# A nanobody interface on L-rhamnose mutarotase

The starting design is a 116-residue nanobody (VHH) modelled against L-rhamnose mutarotase from Actinomycetes. Its CDR3 reaches between the target's helices toward the strands, while CDR1, CDR2 and part of the framework rest on the surrounding helices and loops. All structures and binding effects here are computed, not measured.

Target sequence: MPDPRDDRSETLAWRTRLLPGMEQEYTRVHRRIPEPVADALRAAGVVRWRIWRDGITLFHAIETTDGMAEMGRRMALRGAVDPEWDELIATMVDAAEGSYGSLPLVWGMDARRQFDGGSTAGSD

Starting design: EVQLVESGGGLVQPGRSLTLSCAASGFDISSFRMGWYRQAPGKQRELVAAIFGGKTNYADSVKGRFTISRDNAKNSIYLQMNSLRPEDTALYYCAALHLTIGIMYWGQGTQVTVSS

Predicted structure:
Amino acid sequence: MPDPRDDRSETLAWRTRLLPGMEQEYTRVHRRIPEPVADALRAAGVVRWRIWRDGITLFHAIETTDGMAEMGRRMALRGAVDPEWDELIATMVDAAEGSYGSLPLVWGMDARRQFDGGSTAGSD
Amino acid sequence: EVQLVESGGGLVQPGRSLTLSCAASGFDISSFRMGWYRQAPGKQRELVAAIFGGKTNYADSVKGRFTISRDNAKNSIYLQMNSLRPEDTALYYCAALHLTIGIMYWGQGTQVTVSS
């Protein structure tokens, strides 16, 4: 098999935050997001997206075909997919801390190798 | 390319007013939560005001004095800052949050200095 790292996809981690008290409602509405939103994310290049929650802190891991920046550009150009969904999310997320942003990768491994944060397949 | 450019900062006396502007390009601001943040020397960056879907929210320290507004035709947001105080001195940043994907884009900032 080729190198198990797929150079055409990238994984990025980042952190977001909920307003206090929104933990259960956020979890509830994310059992299934609106299908048009999911379809738009797939079309923008999302391969895999997982969200973990610790209290009001959310940790995201997302894998994209062409990188997070390109996925972001595609979503930005598309405009609003589901305005009611966006409005609902806006009642739950905390913008007060400016806490939105990627987390630096420190270390990883796969079946063949270890690597530091400077050598990811999606760093471009 | 997503871009945010702030303007309107400057040196003003306490009690005076100032209007900040932020022009956005590469996206339609109506699809984003737009906001103003500020960072004073030695402090963490904090939210000042945000606007999405006609709804606004403000930091407690600026309520009643600052007003955020949006002009979709000019793809711009504004911050009207009244009754300025020395503690409002900070570098003010425009920010855009894409609510679906959680990416936040930042401008380079505009300095506001309130001093007698």
């Amino acid at each position: 098999m080729p190198d198990p790292r797929d150079d055409r996809s990238e994984t990025l981690a980042w952190r977001t935050r909920l307003l206090p008290g929104m933990e259960q409602e956020y979890t509830r509405v994310h059992r299934r997001i609106p299908e048009p939103v999911a379809d738009a994310l797939r079309a923008a290049g999302v391969v895999r997206w997982r969200i973990w929650r610790d209290g009001i802190t959310l940790f995201h891991a997302i894998e994209t075909t062409d990188g997070m920046a390109e996925m972001g550009r595609r979503m930005a150009l598309r405009g609003a997919v589901d305005p009611e969904w966006d409005e609902l999310i806006a009642t739950m997320v905390d913008a007060a801390e400016g806490s939105y942003g990627s987390l630096p990768l420190v270390w990883g491994m796969d079946a063949r190798r270890q690597f530091d944060g400077g050598s990811t397949a999606g760093s471009d | 390319e997503v871009q945010l450019v702030e303007s309107g900062g400057g040196l003003v006396q306490p009690g005076r007013s100032l209007t900040l502007s932020c022009a956005a390009s590469g996206f339609d601001i109506s699809s984003f939560r737009m906001g103003w943040y500020r960072q004073a020397p030695g402090k963490q960056r904090e939210l000042v005001a945000a606007i999405f879907g006609g709804k606004t929210n403000y930091a407690d320290s600026v309520k009643g004095r600052f007003t955020i507004s949006r002009d979709n035709a000019k793809n711009s947001i504004y911050l009207q800052m009244n009754s300025l105080r020395p503690e409002d001195t900070a570098l003010y940043y425009c920010a855009a949050l894409h609510l679906t994907i959680g990416i936040m884009y930042w401008g380079q900032g505009t300095q506001v200095t309130v001093s007698s």

Numbering runs sequentially along each chain and follows no antibody scheme. Each mutant is built on, and compared with, the best design so far, called the reference.

## CDR3 and CDR1 along the target's helices and loops

Tyr105→Phe removes the hydroxyl from a CDR3 residue that only grazes Gly72 and Arg73 on a target helix. With this mutation, the predicted association with the target deteriorates sharply. The mutant has no reliable modelled placement, and the tyrosine's faint contacts do not explain so large a loss.

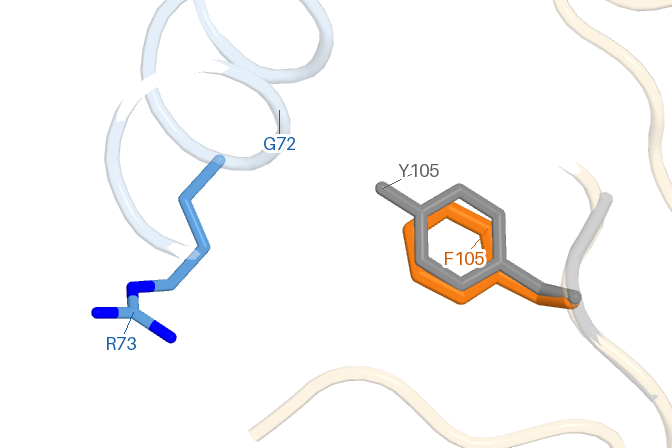
Tyr105→Phe is overlaid on the reference pose near target Gly72 and Arg73, with the old side chain gray, the new one orange and target residues blue. The close-ups each come from a single predicted structure, whose polar contacts are dashed; a bond that most other predictions lack is treated as absent in the text.

Leu97→Met puts a longer, unbranched side chain where CDR3 rests against target Tyr100, a loop residue. Predicted affinity stays about the same. Methionine leans on target Val93 instead, plausibly trading one hydrophobic contact for another of similar worth. The reference keeps leucine.

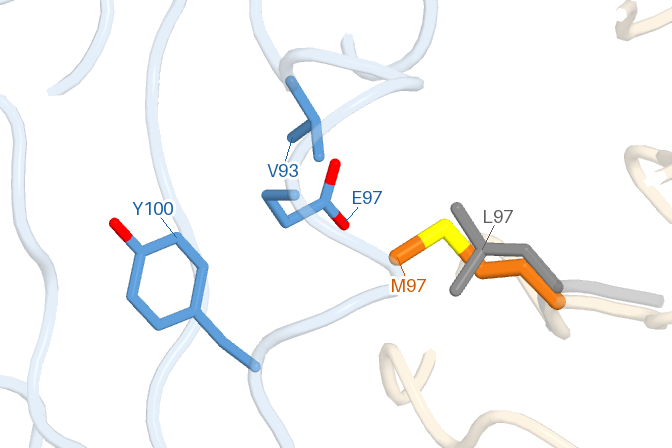
Leu97→Met is shown with target Val93, Glu97 and Tyr100.

Leu99→Thr alters a CDR3 leucine that lies against Asp86 and Ala90 on a target helix. One would expect this mutant to bind far more weakly than the reference. Its position on the target is uncertain. Threonine is shorter and more polar, so it may fail to cover the helix face as leucine does.

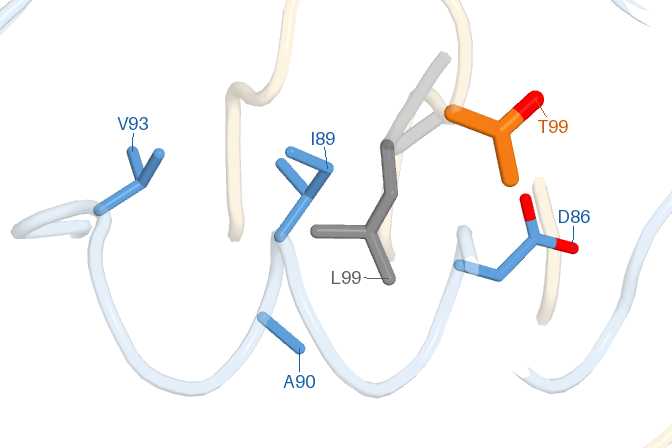
Leu99→Thr is shown with target Asp86, Ile89, Ala90 and Val93.

Ser31→Thr adds a methyl group in CDR1, where serine touches target Gly79 and Ala80 and hydrogen-bonds to the Ala80 backbone. According to the structural model, binding is essentially unaffected. Threonine retains only the packing against Ala80, while binder Trp106 gains contact with target Glu97. These small changes may offset each other, and serine stays.

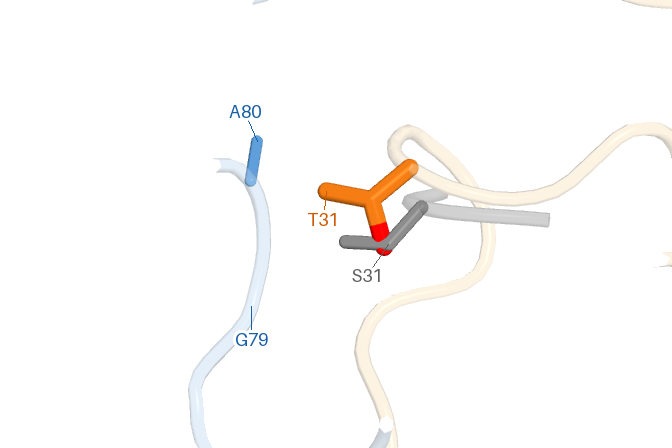
Ser31→Thr appears beside target Gly79 and Ala80.

Ser31→Arg brings a long, charged side chain to the same contact with target Gly79 and Ala80. This mutant is predicted to bind much worse. No dependable complex emerges. Since serine and threonine both fit, the site may simply have too little room for arginine.

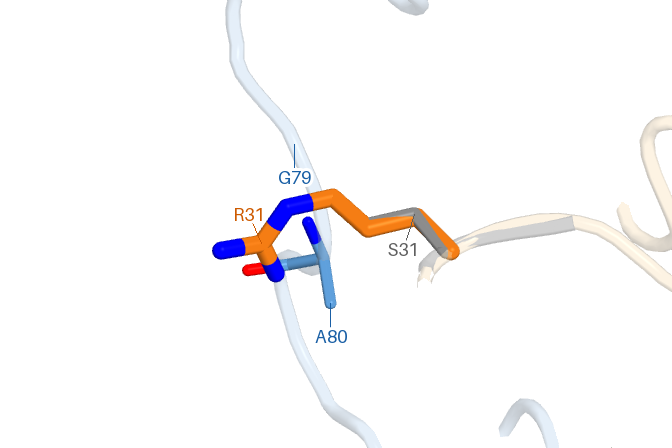
Ser31→Arg is overlaid on the reference pose beside target Gly79 and Ala80.

## CDR2 and the CDR3 leucines

Gly53→Ser adds a small polar side chain to a CDR2 position that only brushes Glu87 on a target helix. The mutation is predicted to be favorable for binding. Serine both packs against Glu87 and hydrogen-bonds to it, suggesting that its hydroxyl is a well-placed partner for the carboxylate. This mutant becomes the reference.

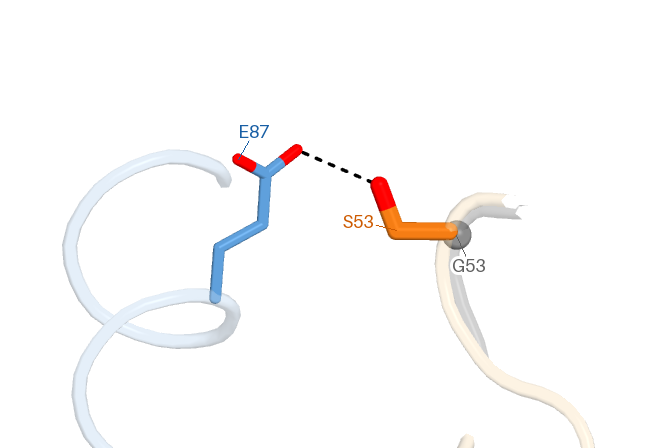
Gly53→Ser appears beside target Glu87.

Leu99→Trp places a large aromatic ring at the CDR3 contact with target Asp86 and Ala90. With tryptophan here, the modelled association deteriorates severely. The binder cannot be placed with confidence. Hydrophobic character alone seems insufficient, and the indole is probably too bulky to sit against this helix.

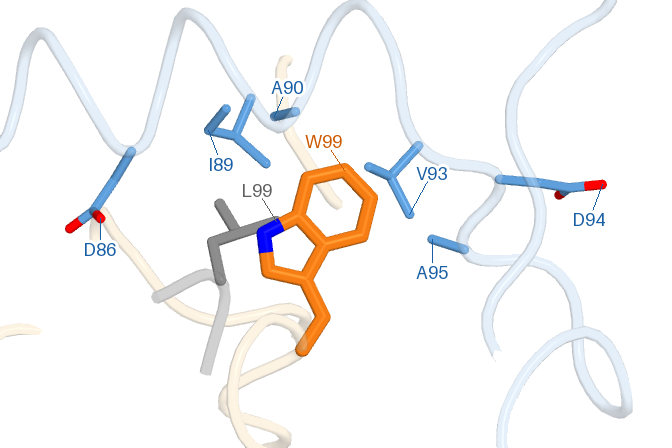
Leu99→Trp is shown with target Asp86, Ile89, Ala90, Val93, Asp94 and Ala95.

Leu97→Val shortens the CDR3 side chain that meets target Tyr100. Predicted affinity goes down steeply, and the pose is too uncertain to read contacts from. Valine branches close to the backbone and may lack the reach that leucine and methionine share.

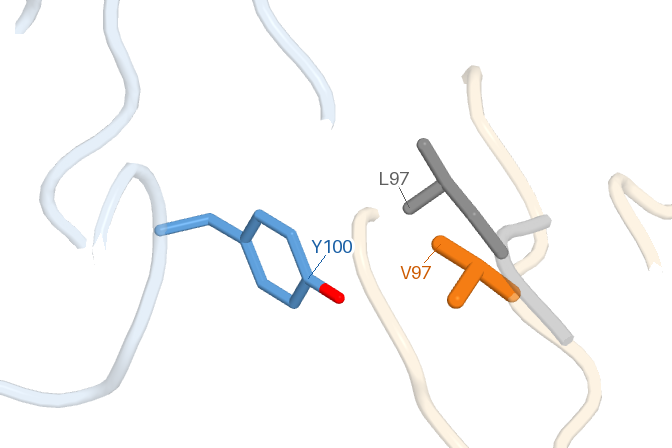
Leu97→Val appears beside target Tyr100.

Leu99→Ala trims the side chain lying against target Asp86 and Ala90 to a methyl group. One would expect much weaker binding than for the reference. Alanine touches target Ile89 and Ala90 but not Asp86, and binder Leu97 loses target Tyr100. Taken with threonine and tryptophan, this suggests that position 99 needs a medium-sized hydrophobic residue.

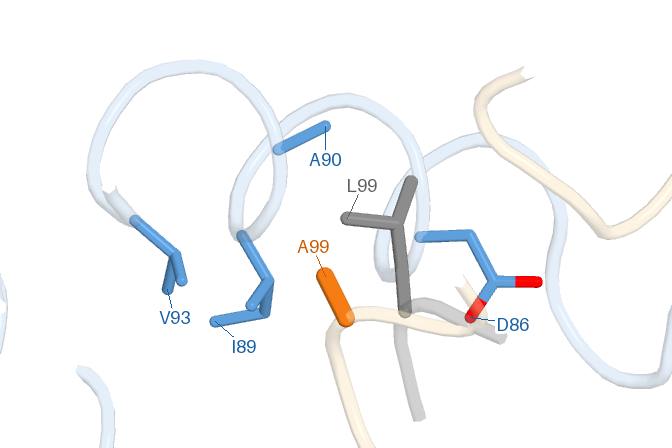
Leu99→Ala is shown with target Asp86, Ile89, Ala90 and Val93.

## The middle of CDR3 and its surroundings

Gly102→Glu adds an acidic side chain to a CDR3 residue whose backbone hydrogen-bonds to Trp14 on a target strand. According to the structural model, the mutation increases binding. The backbone bond persists, and glutamate adds hydrogen bonds to target Thr16, on the same strand, and Tyr26, on a helix. The likely benefit is a carboxylate that reaches hydroxyl groups glycine cannot. Glu102 joins Ser53 in the reference.

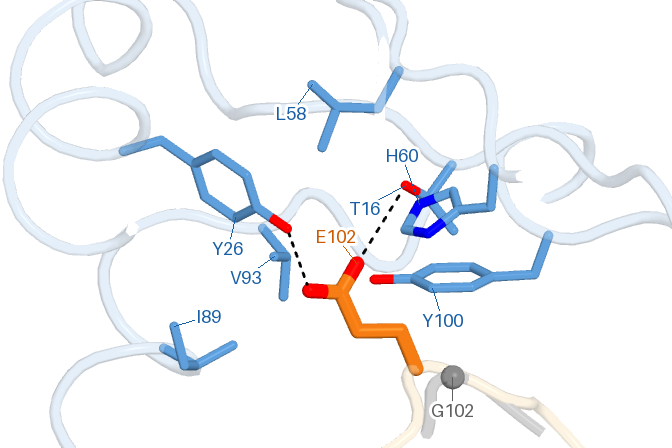
Gly102→Glu is shown among target Thr16, Tyr26, Leu58, His60, Ile89, Val93 and Tyr100.

Ile101→Pro changes the neighboring residue, which nestles against target Trp49 on a strand and Met71 and Met75 on a helix. This mutant is computed to bind far worse. It yields no trustworthy pose. Proline probably fills this hydrophobic pocket poorly, and its constrained backbone may also distort the loop.

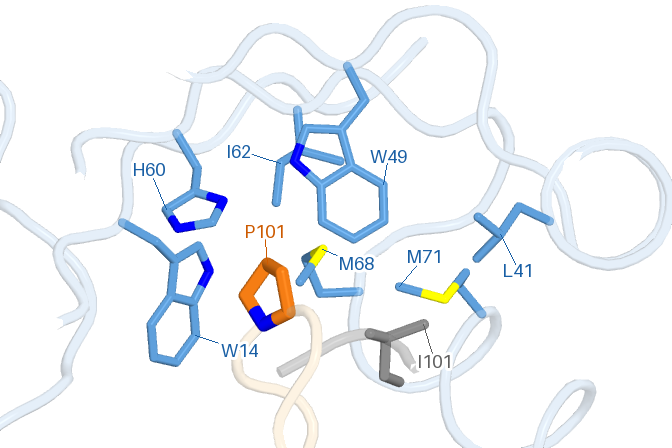
Ile101→Pro is shown among target Trp14, Leu41, Trp49, His60, Ile62, Met68 and Met71.

Ser53→His, His98→Val and Thr100→Met come together in one mutant. In the reference, Ser53 hydrogen-bonds to target Glu87, CDR3 residues His98 and Thr100 both touch target Met75, and Thr100 hydrogen-bonds to target Asp86. The combination is predicted to be strongly unfavorable for binding, and the binder's placement is unresolved. Losing the hydroxyls that face the target's acidic residues is a plausible cause, but no single mutation can be blamed.

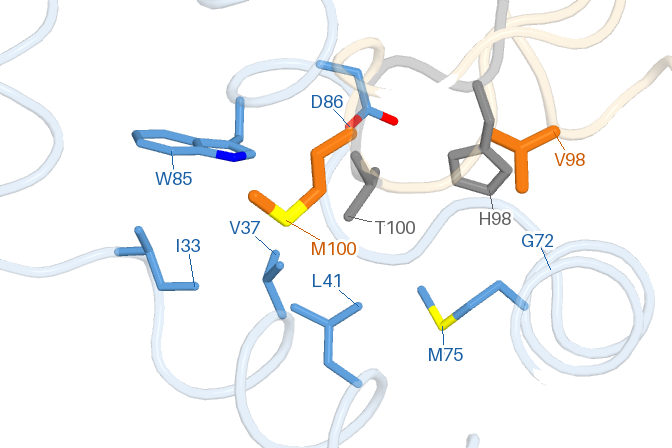
Thr100→Met and His98→Val are shown with target residues including Val37, Leu41, Gly72, Met75 and Asp86.

Ile101→Tyr introduces a phenol ring where isoleucine meets target Trp49, Met71 and Met75. With this mutation, the computed association deteriorates greatly. Tyrosine touches target Leu41 and Met75, and the binder shifts. Some contacts appear, including a hydrogen bond from binder Arg33 to the backbone of target Ala95, but binder Tyr37 loses Ala95 and binder Ser31 loses target Ala80. The ring seems too large for the pocket that holds isoleucine.

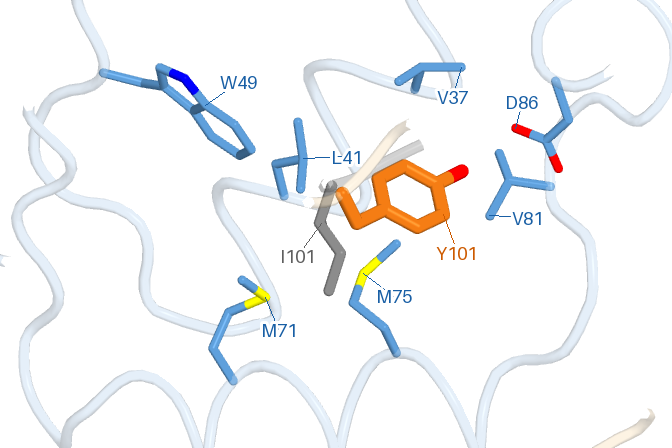
Ile101→Tyr is shown among target Val37, Leu41, Trp49, Met71, Met75, Val81 and Asp86.

Leu97→Met is now made on the reference carrying Ser53 and Glu102, where leucine still rests against target Tyr100. Predicted affinity goes up. This time methionine spans both target Val93 and Tyr100. Binder Arg33 gains a hydrogen bond to the Val93 backbone, framework Leu47 picks up target Ala95, and framework Tyr37 moves its packing from Ala95 to target Gly98. Because the same mutation is neutral on the starting design, its value seems to depend on how the intervening mutations seat the binder. Met97 is carried forward.

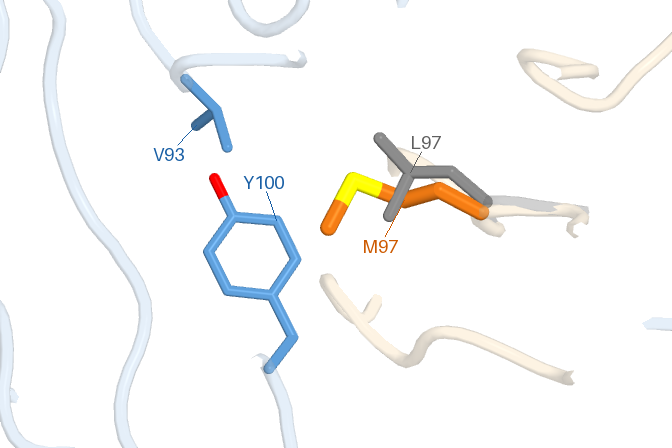
Leu97→Met appears with target Val93 and Tyr100.

Glu102→Asp keeps the charge but removes a methylene from a residue that hydrogen-bonds to target Trp14, Thr16 and Tyr26 and lies against His60 and Ile89. One would expect this mutant to bind far more weakly than the reference. Aspartate merely touches Thr16, without those hydrogen bonds. Binder His98 and Thr100 also lose backbone-mediated bonds with target Met75 and Asp86, respectively. The carboxylate apparently needs glutamate's length to find its partners.

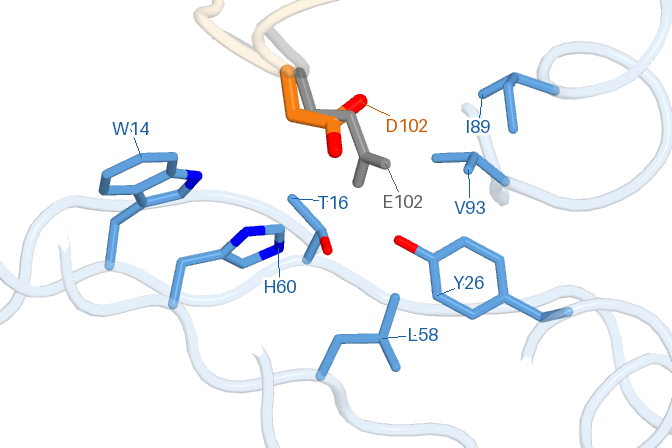
Glu102→Asp is shown among target Trp14, Thr16, Tyr26, Leu58, His60, Ile89 and Val93.

## CDR1 and the wider interface

Asp28→Thr removes a negative charge from a CDR1 position with no lasting target contact. According to the structural model, binding is left about where it was. Threonine makes no stable contact either, as fits a position outside the interface. The reference keeps aspartate.

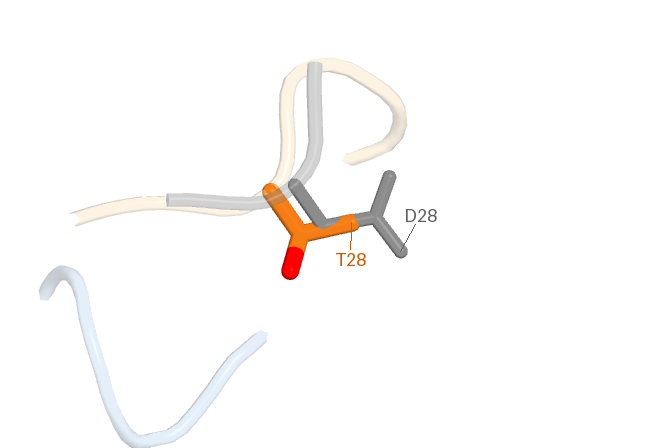
Asp28→Thr is shown with no target residue near enough to draw.

Arg33→Leu replaces a CDR1 residue that hydrogen-bonds to the backbone of target Ala90 and Val93 and rests on Ala95. This mutant is predicted to bind worse. Leucine keeps the Ala95 contact, but its side chain cannot donate hydrogen bonds. Binder Tyr37, Leu47 and Leu99 also lose their respective contacts with target Gly98, Ala95 and Ile89. Arginine probably steadies the binder where the target helix gives way to a loop.

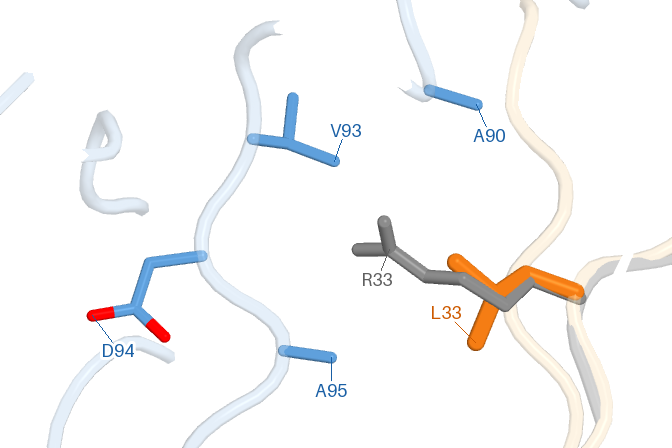
Arg33→Leu appears with target Ala90, Val93, Asp94 and Ala95.

Glu102→Trp substitutes an indole for the CDR3 acid that hydrogen-bonds to target Thr16 and Tyr26 and, through its backbone, to Trp14. The mutation is computed to be highly unfavorable for binding. Tryptophan lies against target Val93 and Ala95 instead, and binder Arg33 loses its bonds to the target backbone. The ring likely cannot fit the polar site and disturbs its neighbors.

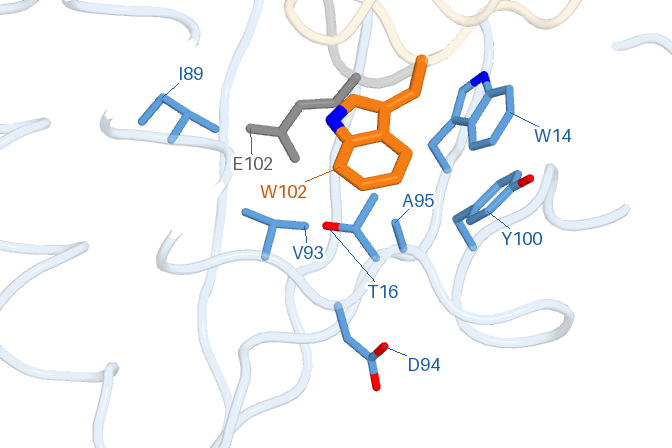
Glu102→Trp is shown among target Trp14, Thr16, Ile89, Val93, Asp94, Ala95 and Tyr100.

Ile29→Val in CDR1, Thr56→Ile in CDR2 and His98→Asn in CDR3 come together in one mutant. Ile29 and Thr56 have no persistent target contact, while His98 lies against target Met75 and hydrogen-bonds to its backbone. With these mutations, the predicted association improves. Val29 and Ile56 still make no stable contact, and Asn98 only skims target Met75 and Ala76. The contacts do not explain the gain, and no one mutation can take the credit. All three enter the reference.

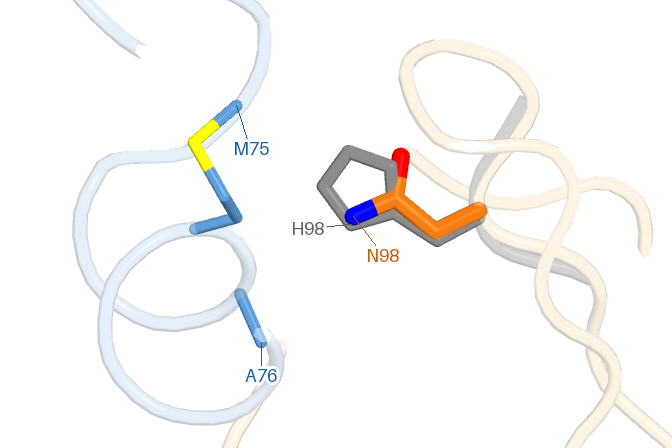
His98→Asn appears beside target Met75 and Ala76.

## The whole interface

This last mutant is the best design overall. It carries Ile29→Val, Gly53→Ser, Thr56→Ile, Leu97→Met, His98→Asn and Gly102→Glu. Its interface is modelled with confidence, and it is predicted to bind far better than the starting design.

Final design: EVQLVESGGGLVQPGRSLTLSCAASGFDVSSFRMGWYRQAPGKQRELVAAIFSGKINYADSVKGRFTISRDNAKNSIYLQMNSLRPEDTALYYCAAMNLTIEIMYWGQGTQVTVSS

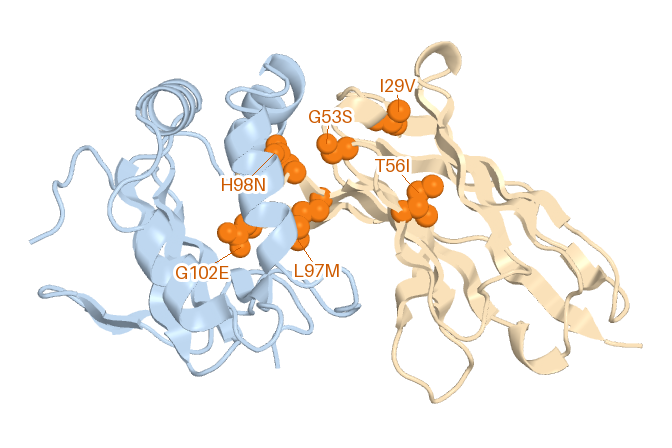
The final complex shows the target in pale blue and the binder in pale orange, with side chains that differ from the start as orange spheres.

The predictions favor a CDR3 whose hydrophobic side chains are closely matched in size to their sites. Leu99 covers the target helix at Asp86, Ile89 and Ala90, and Ile101 sits among target Trp49, Met71 and Met75. Met97 bridges target Val93 and Tyr100, though its advantage over leucine appears only in the design that already has Ser53 and Glu102.

Around that core, they favor polar groups with the right reach: Glu102 for target Thr16 and Tyr26, Ser53 for target Glu87, and Arg33 for the backbone of target Ala90 and Val93. Binder Thr100 also hydrogen-bonds to target Asp86, and framework Tyr37, Arg45, Leu47 and Trp106 line the target loop from Ala95 to Tyr100, although none of these is mutated alone.

The changes that the predictions disfavor are bulky replacements at binder positions 31, 99, 101 and 102, shortened side chains at 97, 99 and 102, proline at 101 and leucine at 33. They also favor keeping Tyr105, whose hydroxyl appears to matter despite the residue's slight contact with the target.